User: The target is the ABC-type transporter Mla MlaB component from Acidobacteriaceae.

Target sequence: MLKIERSSDGNVTTLHLIGRLQEEHIPELIREIEKSGSVIQISMAEVDLVDLAGIRFLARCRSEGIPLLNSSQYITEWIDKELL

Starting minibinder: SSEEEEELLREAEEFVLSLLAFADLNAGRSDAEGARKEAREALVAFIEEAAERVARSGGGRSSARRLVRSVRRIAARRNPTLYRQLEKIERRYA

Modelled complex:
Amino acid sequence: MLKIERSSDGNVTTLHLIGRLQEEHIPELIREIEKSGSVIQISMAEVDLVDLAGIRFLARCRSEGIPLLNSSQYITEWIDKELL
Amino acid sequence: SSEEEEELLREAEEFVLSLLAFADLNAGRSDAEGARKEAREALVAFIEEAAERVARSGGGRSSARRLVRSVRRIAARRNPTLYRQLEKIERRYA
């Protein structure tokens, strides 16, 4: 189960991911990213698990300049490895 | 229901396979031990939750045991620590 909550400070939109990110959630996350008319960032503070497809997607997001906030140590390490 | 149980099994299998891929990438690295432990603990917590949800469903405890056994078998010979943790969970539903 993944929930996506949106917040904005008027300048930056934050997508808050809550739960477990799997391949099946990527289309919805893409739609939420594309909806943003402002600078966007992704909060990982409440993400427990990410599957391989999710890691690859997040790696692409980060490489395109979307900040990933509060990623756990293992998610951060995995994204770093996937980019090498 | 049977659909929920099948979805939980698919999710569990996907996350176990994903964790094994992550562990293989970091095999032998002492500086990655914390990350491997964190990932394993997050996965174990999810498997415990999934097994409990299945146990409360129509399939009961035997369905929960089968879910855990299926993912334990994926971990066999690939991740002894994860295998042992899953074995403990499986025994809860004996």
């Amino acid at each position: 189960m993944l929930k996506i909550e949106r917040s904005s400070d008027g300048n930056v939109t934050t997508l808050h991911l809550i739960g477990r990110l799997q391949e099946e959630h990527i289309p919805e996350l893409i739609r939420e990213i594309e909806k943003s008319g402002s600078v966007i960032q992704i909060s990982m503070a409440e993400v427990d698990l990410v599957d391989l497809a999710g890691i690859r997607f997040l790696a692409r997001c980060r490489s395109e300049g979307i900040p990933l906030l509060n990623s756990s140590q293992y998610i951060t390490e995995w994204i770093d490895k996937e980019l090498l | 229901s049977s659909e929920e149980e099948e979805e939980l099994l698919r999710e569990a299998e996907e996350f176990v396979l994903s964790l094994l891929a992550f562990a293989d990438l970091n095999a032998g690295r002492s500086d990655a031990e914390g990350a491997r432990k964190e990932a394993r603990e997050a996965l174990v917590a999810f498997i415990e939750e999934a097994a409990e949800r299945v146990a409360r469903s129509g399939g009961g405890r035997s369905s929960a045991r089968r879910l855990v056994r299926s993912v334990r078998r994926i971990a066999a010979r690939r991740n002894p620590t994860l295998y042992r943790q899953l074995e403990k969970i499986e025994r809860r539903y004996a």

Expert: The structures and the effect of each sequence change are inferred from computational predictions, not measured.

User: Would the binder's N26T variant be a stronger or a weaker candidate for binding the target?

Expert: Stronger, the predictions suggest, so it becomes the parent. Position 26, in helix 1, only grazes the target's K81 as either asparagine or threonine, but the neighboring binder residue L25 now packs against that lysine. Threonine may help indirectly, by adjusting how this end of the helix sits.

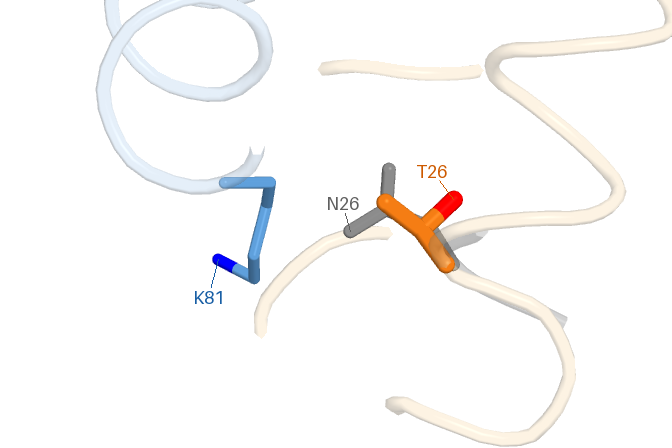
N26T near the target's K81, with the old side chain in gray, the new one in orange and the target in blue. Only one of the repeated predictions is pictured each time, with dashes for its possible hydrogen bonds; a bond that most other predictions lack is treated as absent in the text.

User: How's binding affected by S18D?

Expert: Negatively, by prediction, so S18 stays. This helix 1 serine packs against the target's D51 and W78 and hydrogen-bonds to its L52 backbone. Aspartate keeps the hydrogen bond and the W78 contact but loses the packing on D51, plausibly because the two acids repel. A new salt bridge from binder R29 to target E77 does not compensate.

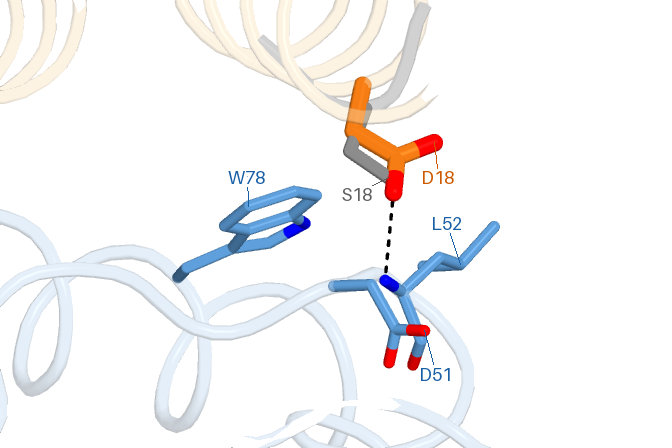
S18D beside the target's D51, L52 and W78.

User: Is the effect of L19I on affinity positive, negative, or null?

Expert: Positive, as modelled, and I19 is carried forward. Leucine at this helix 1 position makes no consistent contact, whereas isoleucine rests against the target's L49 and Y74. Its branching near the backbone seems to suit that hydrophobic patch. Elsewhere, binder E11 gains a hydrogen bond to the target's M1 backbone, and binder E38 stops packing against Y74.

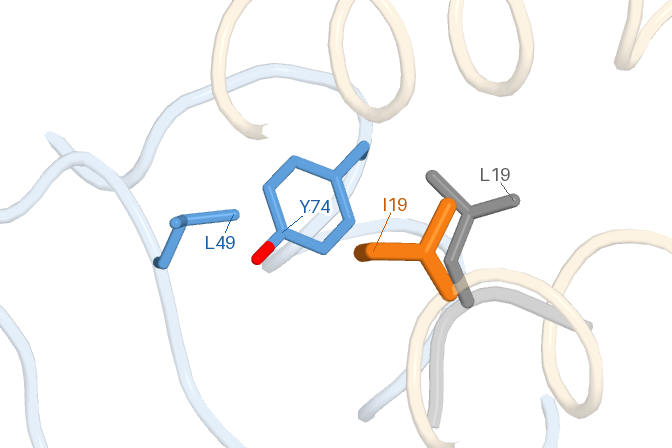
L19I with the target's L49 and Y74.

User: Would F22L together with E38N make a stronger or a weaker candidate?

Expert: Much weaker, according to the prediction, and the parent stands. In the parent, F22 in helix 1 lies against the target's Y74, E77 and W78, while E38 in helix 2 hydrogen-bonds to the target's backbone at Q73 and Y74. The variant cannot be placed reliably on the target. Both sets of contacts could suffer, but this pair alone cannot apportion the blame.

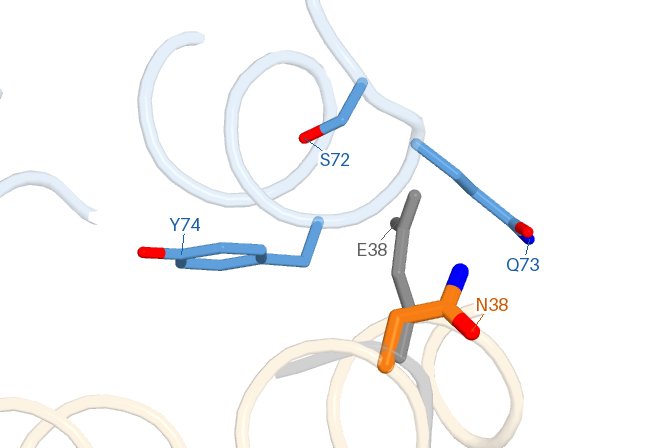
E38N, overlaid on the parent's pose, near the target's S72, Q73 and Y74.

User: How's binding affected by F15Y with Q85S?

Expert: Negatively, in the prediction, so neither is kept. In helix 1, Y15 retains the phenylalanine's contacts with the target's Q22, L49, V50 and D51 but loses R20. Binder E11 also loses its bonds to target R20 and M1 and sits near the acidic E24, while binder E38 rearranges its contacts. Position 85, in helix 4, has no lasting contact either way. The added hydroxyl is the likelier cause, though it is not tested alone.

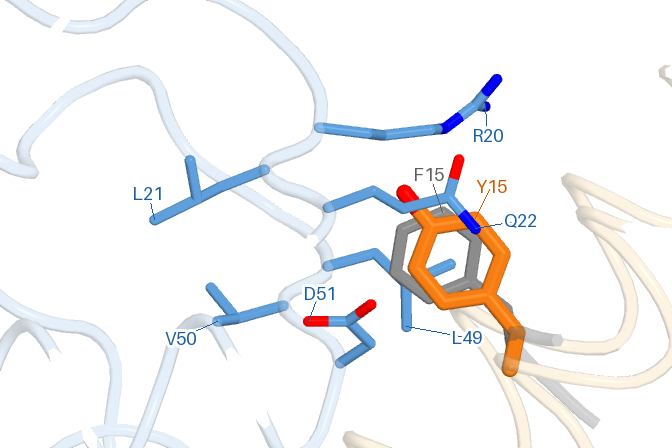
F15Y among the target's R20, Q22, L49, V50 and D51.

User: Is the effect of A35N on affinity positive, negative, or null?

Expert: The computed effect is positive, making this the new parent. Alanine in helix 2 packs against the target's Q73, Y74 and E77. Asparagine still packs against the first two and donates a hydrogen bond to E77, which probably explains the gain. Binder E38 also bonds to target S72, although binder I19 leaves Y74 and binder E11 trades its bonds to target M1 and R20 for a backbone hydrogen bond with Q22.

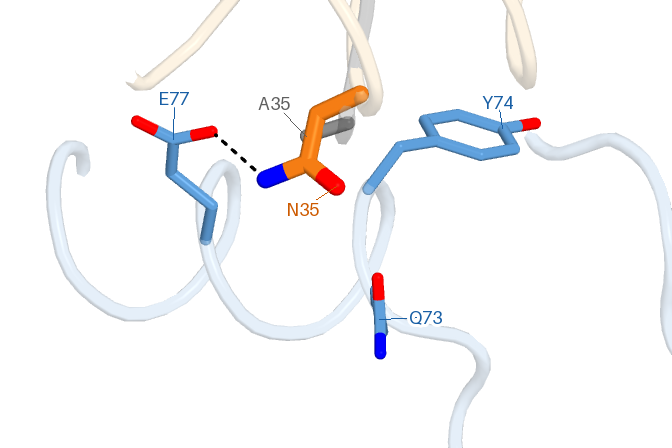
A35N with the target's Q73, Y74 and E77.

User: Would the E11K variant be a stronger or a weaker candidate?

Expert: Far weaker, the modelling suggests, so E11 remains. This helix 1 glutamate packs against the target's Q22, makes a backbone hydrogen bond with it, and lies near the target's E24. Lysine might be expected to turn that charge repulsion into attraction, yet no dependable bound arrangement emerges. The parent's contacts do not explain the loss.

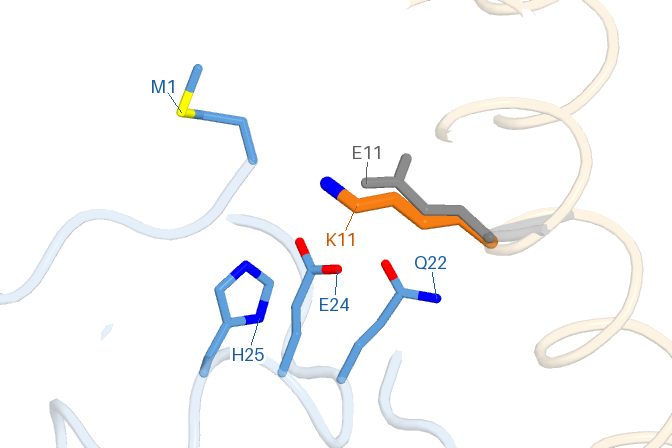
E11K, overlaid on the parent's pose, near the target's M1, Q22, E24 and H25.

User: How's binding affected by T26K?

Expert: Very negatively, by prediction, and the parent keeps T26. Threonine only brushes the target's E77 and K81, and the lysine variant has no trustworthy placement. A long, positive side chain may crowd this spot or repel K81, problems the shorter, neutral asparagine and threonine would avoid.

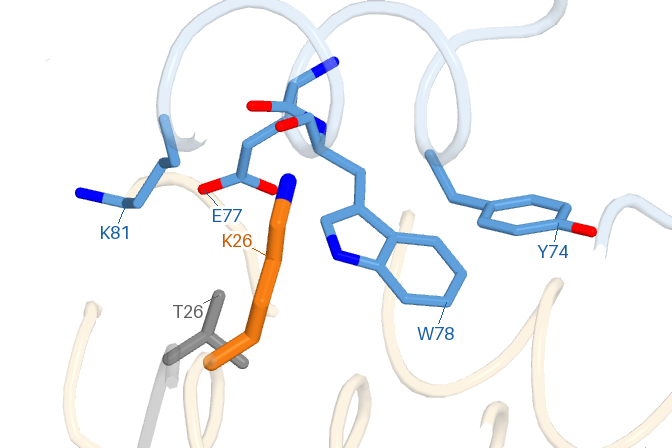
T26K, overlaid on the parent's pose, with the target's Y74, E77, W78 and K81.

User: Is the effect of E14T plus R29D on affinity positive, negative, or null?

Expert: Positive, as predicted here, and both enter the parent. In helix 1, E14 sits near the target's acidic E23 and D51, whereas threonine removes that charge and packs against D51. In the binder's loop, R29 pairs with target E77 but lies near K81; aspartate reverses this, pairing with K81 while lying near E77. Binder S18 and I19 also gain packing against target W78. Relief of repulsion at position 14 is a plausible reason, but neither substitution is isolated.

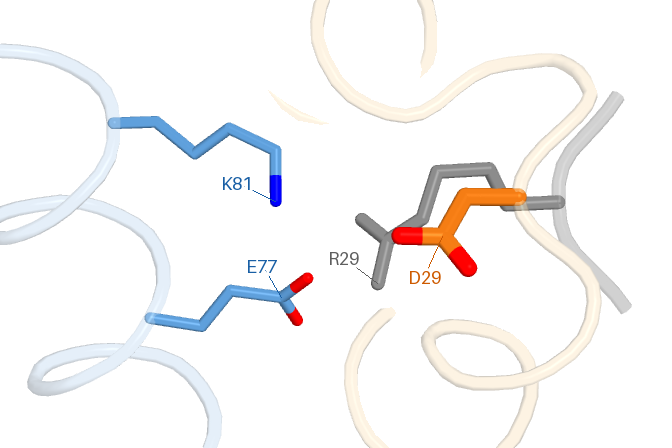
R29D with the target's E77 and K81.

User: Would A32S make a stronger or a weaker candidate?

Expert: Neither; it seems about equivalent in the prediction, so the parent is unchanged. Alanine in helix 2 scarcely reaches the target's E77, while serine hydrogen-bonds to it. Binder E11 gains a salt bridge with target R20, and binder S18 loses its packing against target W78. These shifts may cancel, or the new hydrogen bond may merely replace one to water.

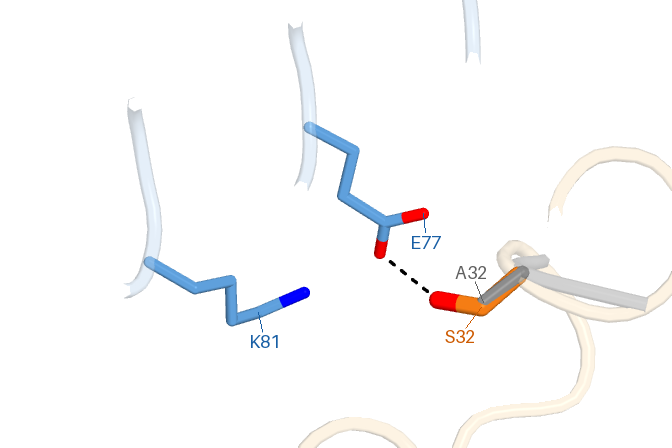
A32S near the target's E77 and K81.

User: How's binding affected by A42V?

Expert: Predicted binding falls sharply, so A42 stays. This helix 2 alanine lightly touches the target's D48, L49 and Y74, and with valine the binder finds no convincing position. There may be no room for two more methyl groups, and valine is also less favorable in a helix.

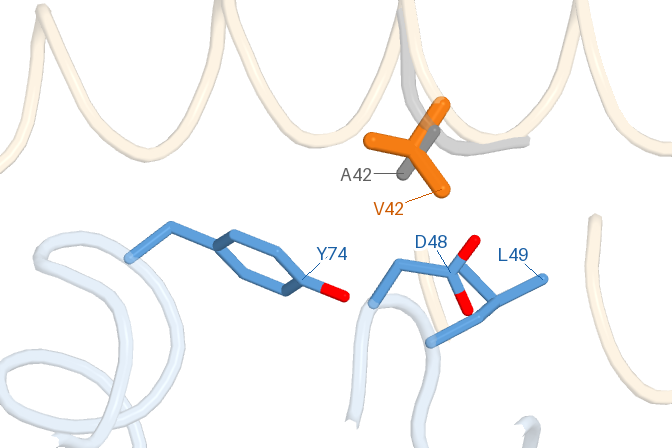
A42V, overlaid on the parent's pose, beside the target's D48, L49 and Y74.

User: Is the effect of F22L alone positive, negative, or null?

Expert: Strongly negative for predicted affinity, and it is not kept. Phenylalanine spans the target's Y74, E77 and W78, but leucine reaches only W78. Binder S18 and I19 also lose their packing against target L52 and L49, respectively. Hydrophobicity alone seems a poor replacement for a broad, flat ring among these aromatic neighbors.

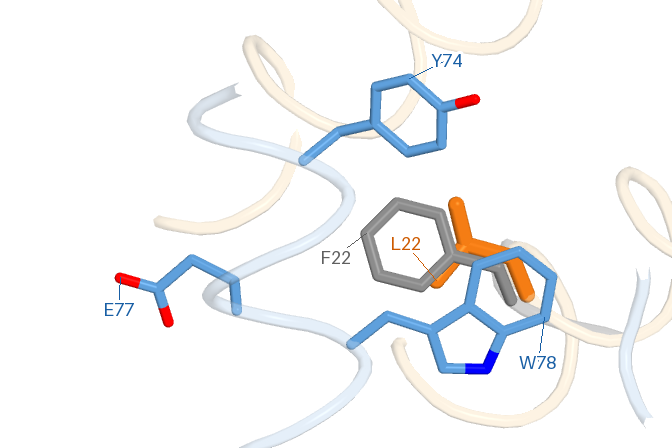
F22L with the target's Y74, E77 and W78.

User: Would F22G with L25F be a stronger or a weaker candidate?

Expert: Much weaker, as computed, and the parent stands. Glycine removes the ring that meets the target's Y74, E77 and W78, and it can loosen a helix. Phenylalanine replaces the leucine resting against the target's K81. No reliable complex is predicted, so a ring one turn along apparently cannot stand in for F22, though the separate effect of L25F is unknown.

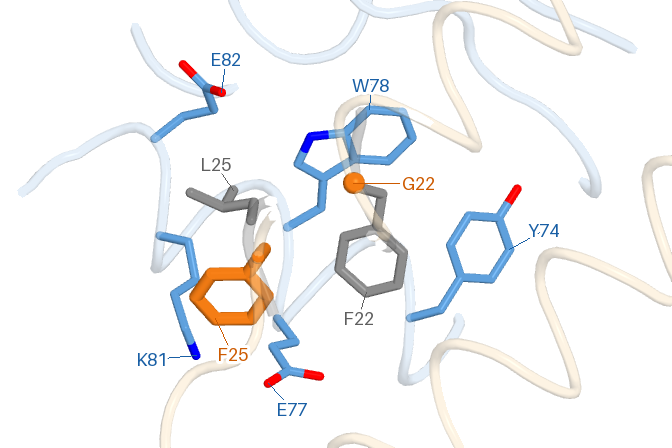
F22G and L25F, overlaid on the parent's pose, near the target's Y74, E77, W78 and K81.

User: How's binding affected by F22I with L25M?

Expert: Very negatively, in the modelling, so neither is adopted. Both side chains remain hydrophobic, but the variant's placement is too uncertain to show what survives of the parent's packing on target Y74, E77, W78 and K81. Loss of the ring would fit the F22L result, although methionine may contribute.

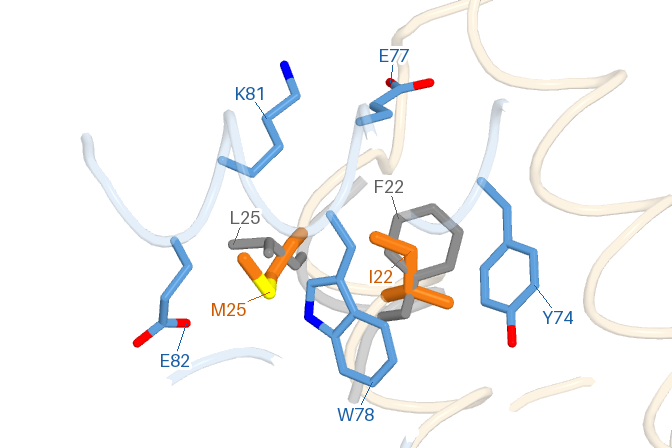
F22I and L25M near the target's Y74, E77, W78 and K81.

User: Is the effect of E6R plus A23L on affinity positive, negative, or null?

Expert: Positive, by prediction, and this variant becomes the parent. Neither helix 1 position makes a persistent target contact before or after, so the contacts do not explain the gain. An effect on the binder's own fold is possible, but it cannot be assigned to either substitution.

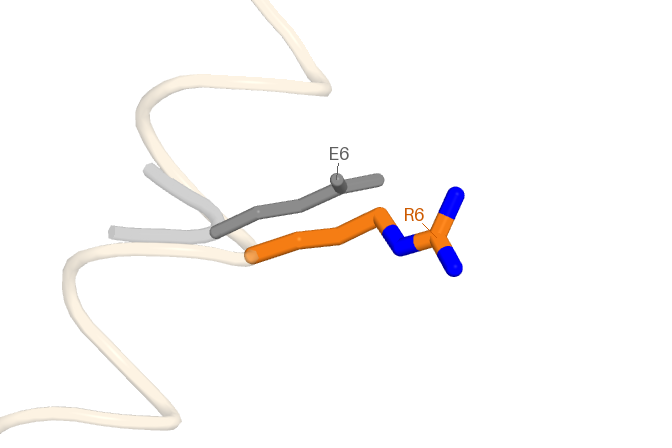
E6R, with no target residue close enough to be drawn.

User: Would the E38Y variant be a stronger or a weaker candidate?

Expert: Far weaker, the prediction indicates, so E38 is retained. The glutamate hydrogen-bonds to the target's S72 and the backbone of Y74, and also packs against Y74. The tyrosine variant yields no credible docked structure. A bulky ring probably cannot reproduce the way a carboxylate accepts hydrogen bonds at the start of this target helix.

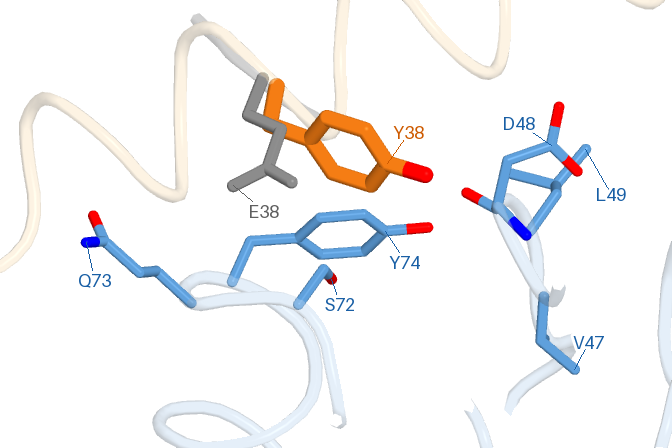
E38Y, overlaid on the parent's pose, near the target's D48, L49, S72, Q73 and Y74.

User: How's binding affected by F22L in the current parent?

Expert: Very negatively again, as modelled, and F22 stays. Leucine now reaches the target's Y74 as well as W78, but not E77, and binder E38 loses its hydrogen bond to target S72. New packing by binder F15 on target R20 and binder N35 on E77 does not make up for it. The preference for phenylalanine holds in both parents.

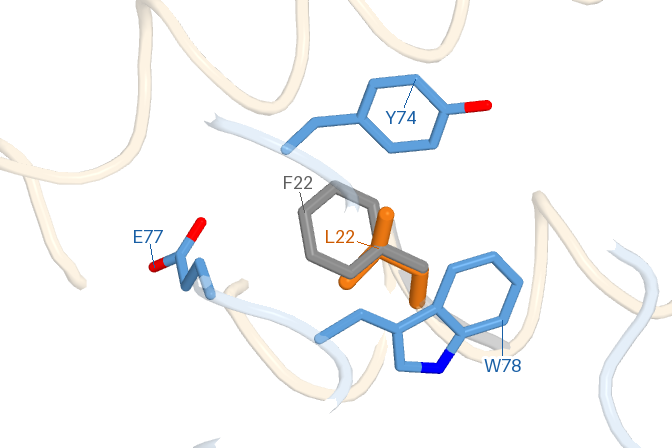
F22L beside the target's Y74, E77 and W78.

User: Is the effect of F22Y with N35P on affinity positive, negative, or null?

Expert: The predicted effect is negative, so the parent is kept. Tyrosine preserves the ring's contacts with the target's Y74, E77 and W78 and adds a hydrogen bond to E77. Proline still packs against target Q73 and Y74 but gives up the asparagine's bond to E77, and it may strain helix 2. Among other shifts, binder S18 loses its packing against target L52 and W78. Either substitution could be responsible.

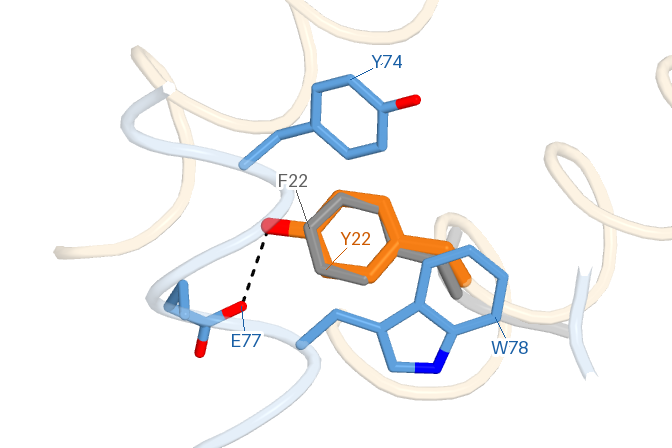
F22Y with the target's Y74, E77 and W78.

User: Which design comes out best overall?

Expert: The one carrying E6R, E14T, L19I, A23L, N26T, R29D and A35N. It is predicted to be a far better candidate than the starting design, with a confidently modelled interface.

Final sequence: SSEEERELLREAETFVLSILAFLDLTAGDSDAEGNRKEAREALVAFIEEAAERVARSGGGRSSARRLVRSVRRIAARRNPTLYRQLEKIERRYA

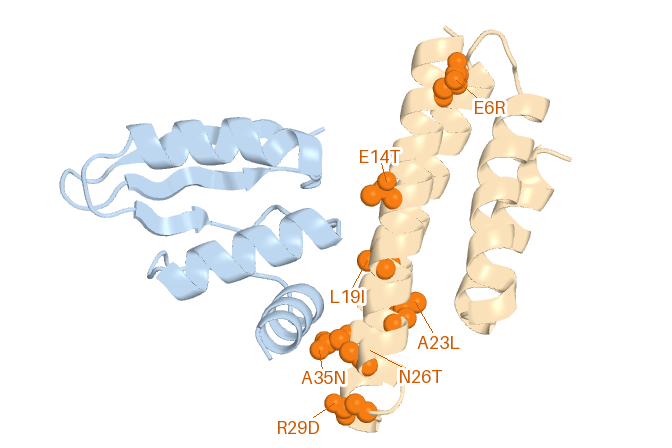
The whole final complex, with the target in pale blue, the binder in pale orange and the side chains that differ from the start as orange spheres.

User: What does this target want from a binder?

Expert: The predictions favor a hydrophobic face on helix 1. Phenylalanine at binder position 22, against the target's Y74, E77 and W78, is the best-supported preference. Beside it, binder I19 meets target L49 and W78, binder F15 covers target Q22 and L49 through D51, and binder L25 and T26 rest against target K81. Near the target's D51, small neutral side chains are favored: serine at 18 and, less certainly, threonine at 14.

On helix 2, they favor polar partners for the target's stretch from S72 to E77, with asparagine at 35 bonding to E77 and glutamate at 38 bonding to S72 and the Y74 backbone. Alanine is preferred to valine at 42. Binder A39 packs against target Y74, binder F46 against target R20 and L49, and binder E49 pairs with R20, though none of these is varied.

The predictions argue against non-aromatic residues at binder position 22, aspartate at 18, lysine at 11 or 26, and added bulk at 38 or 42. They also show that an extra hydrogen bond need not improve a design, as with A32S.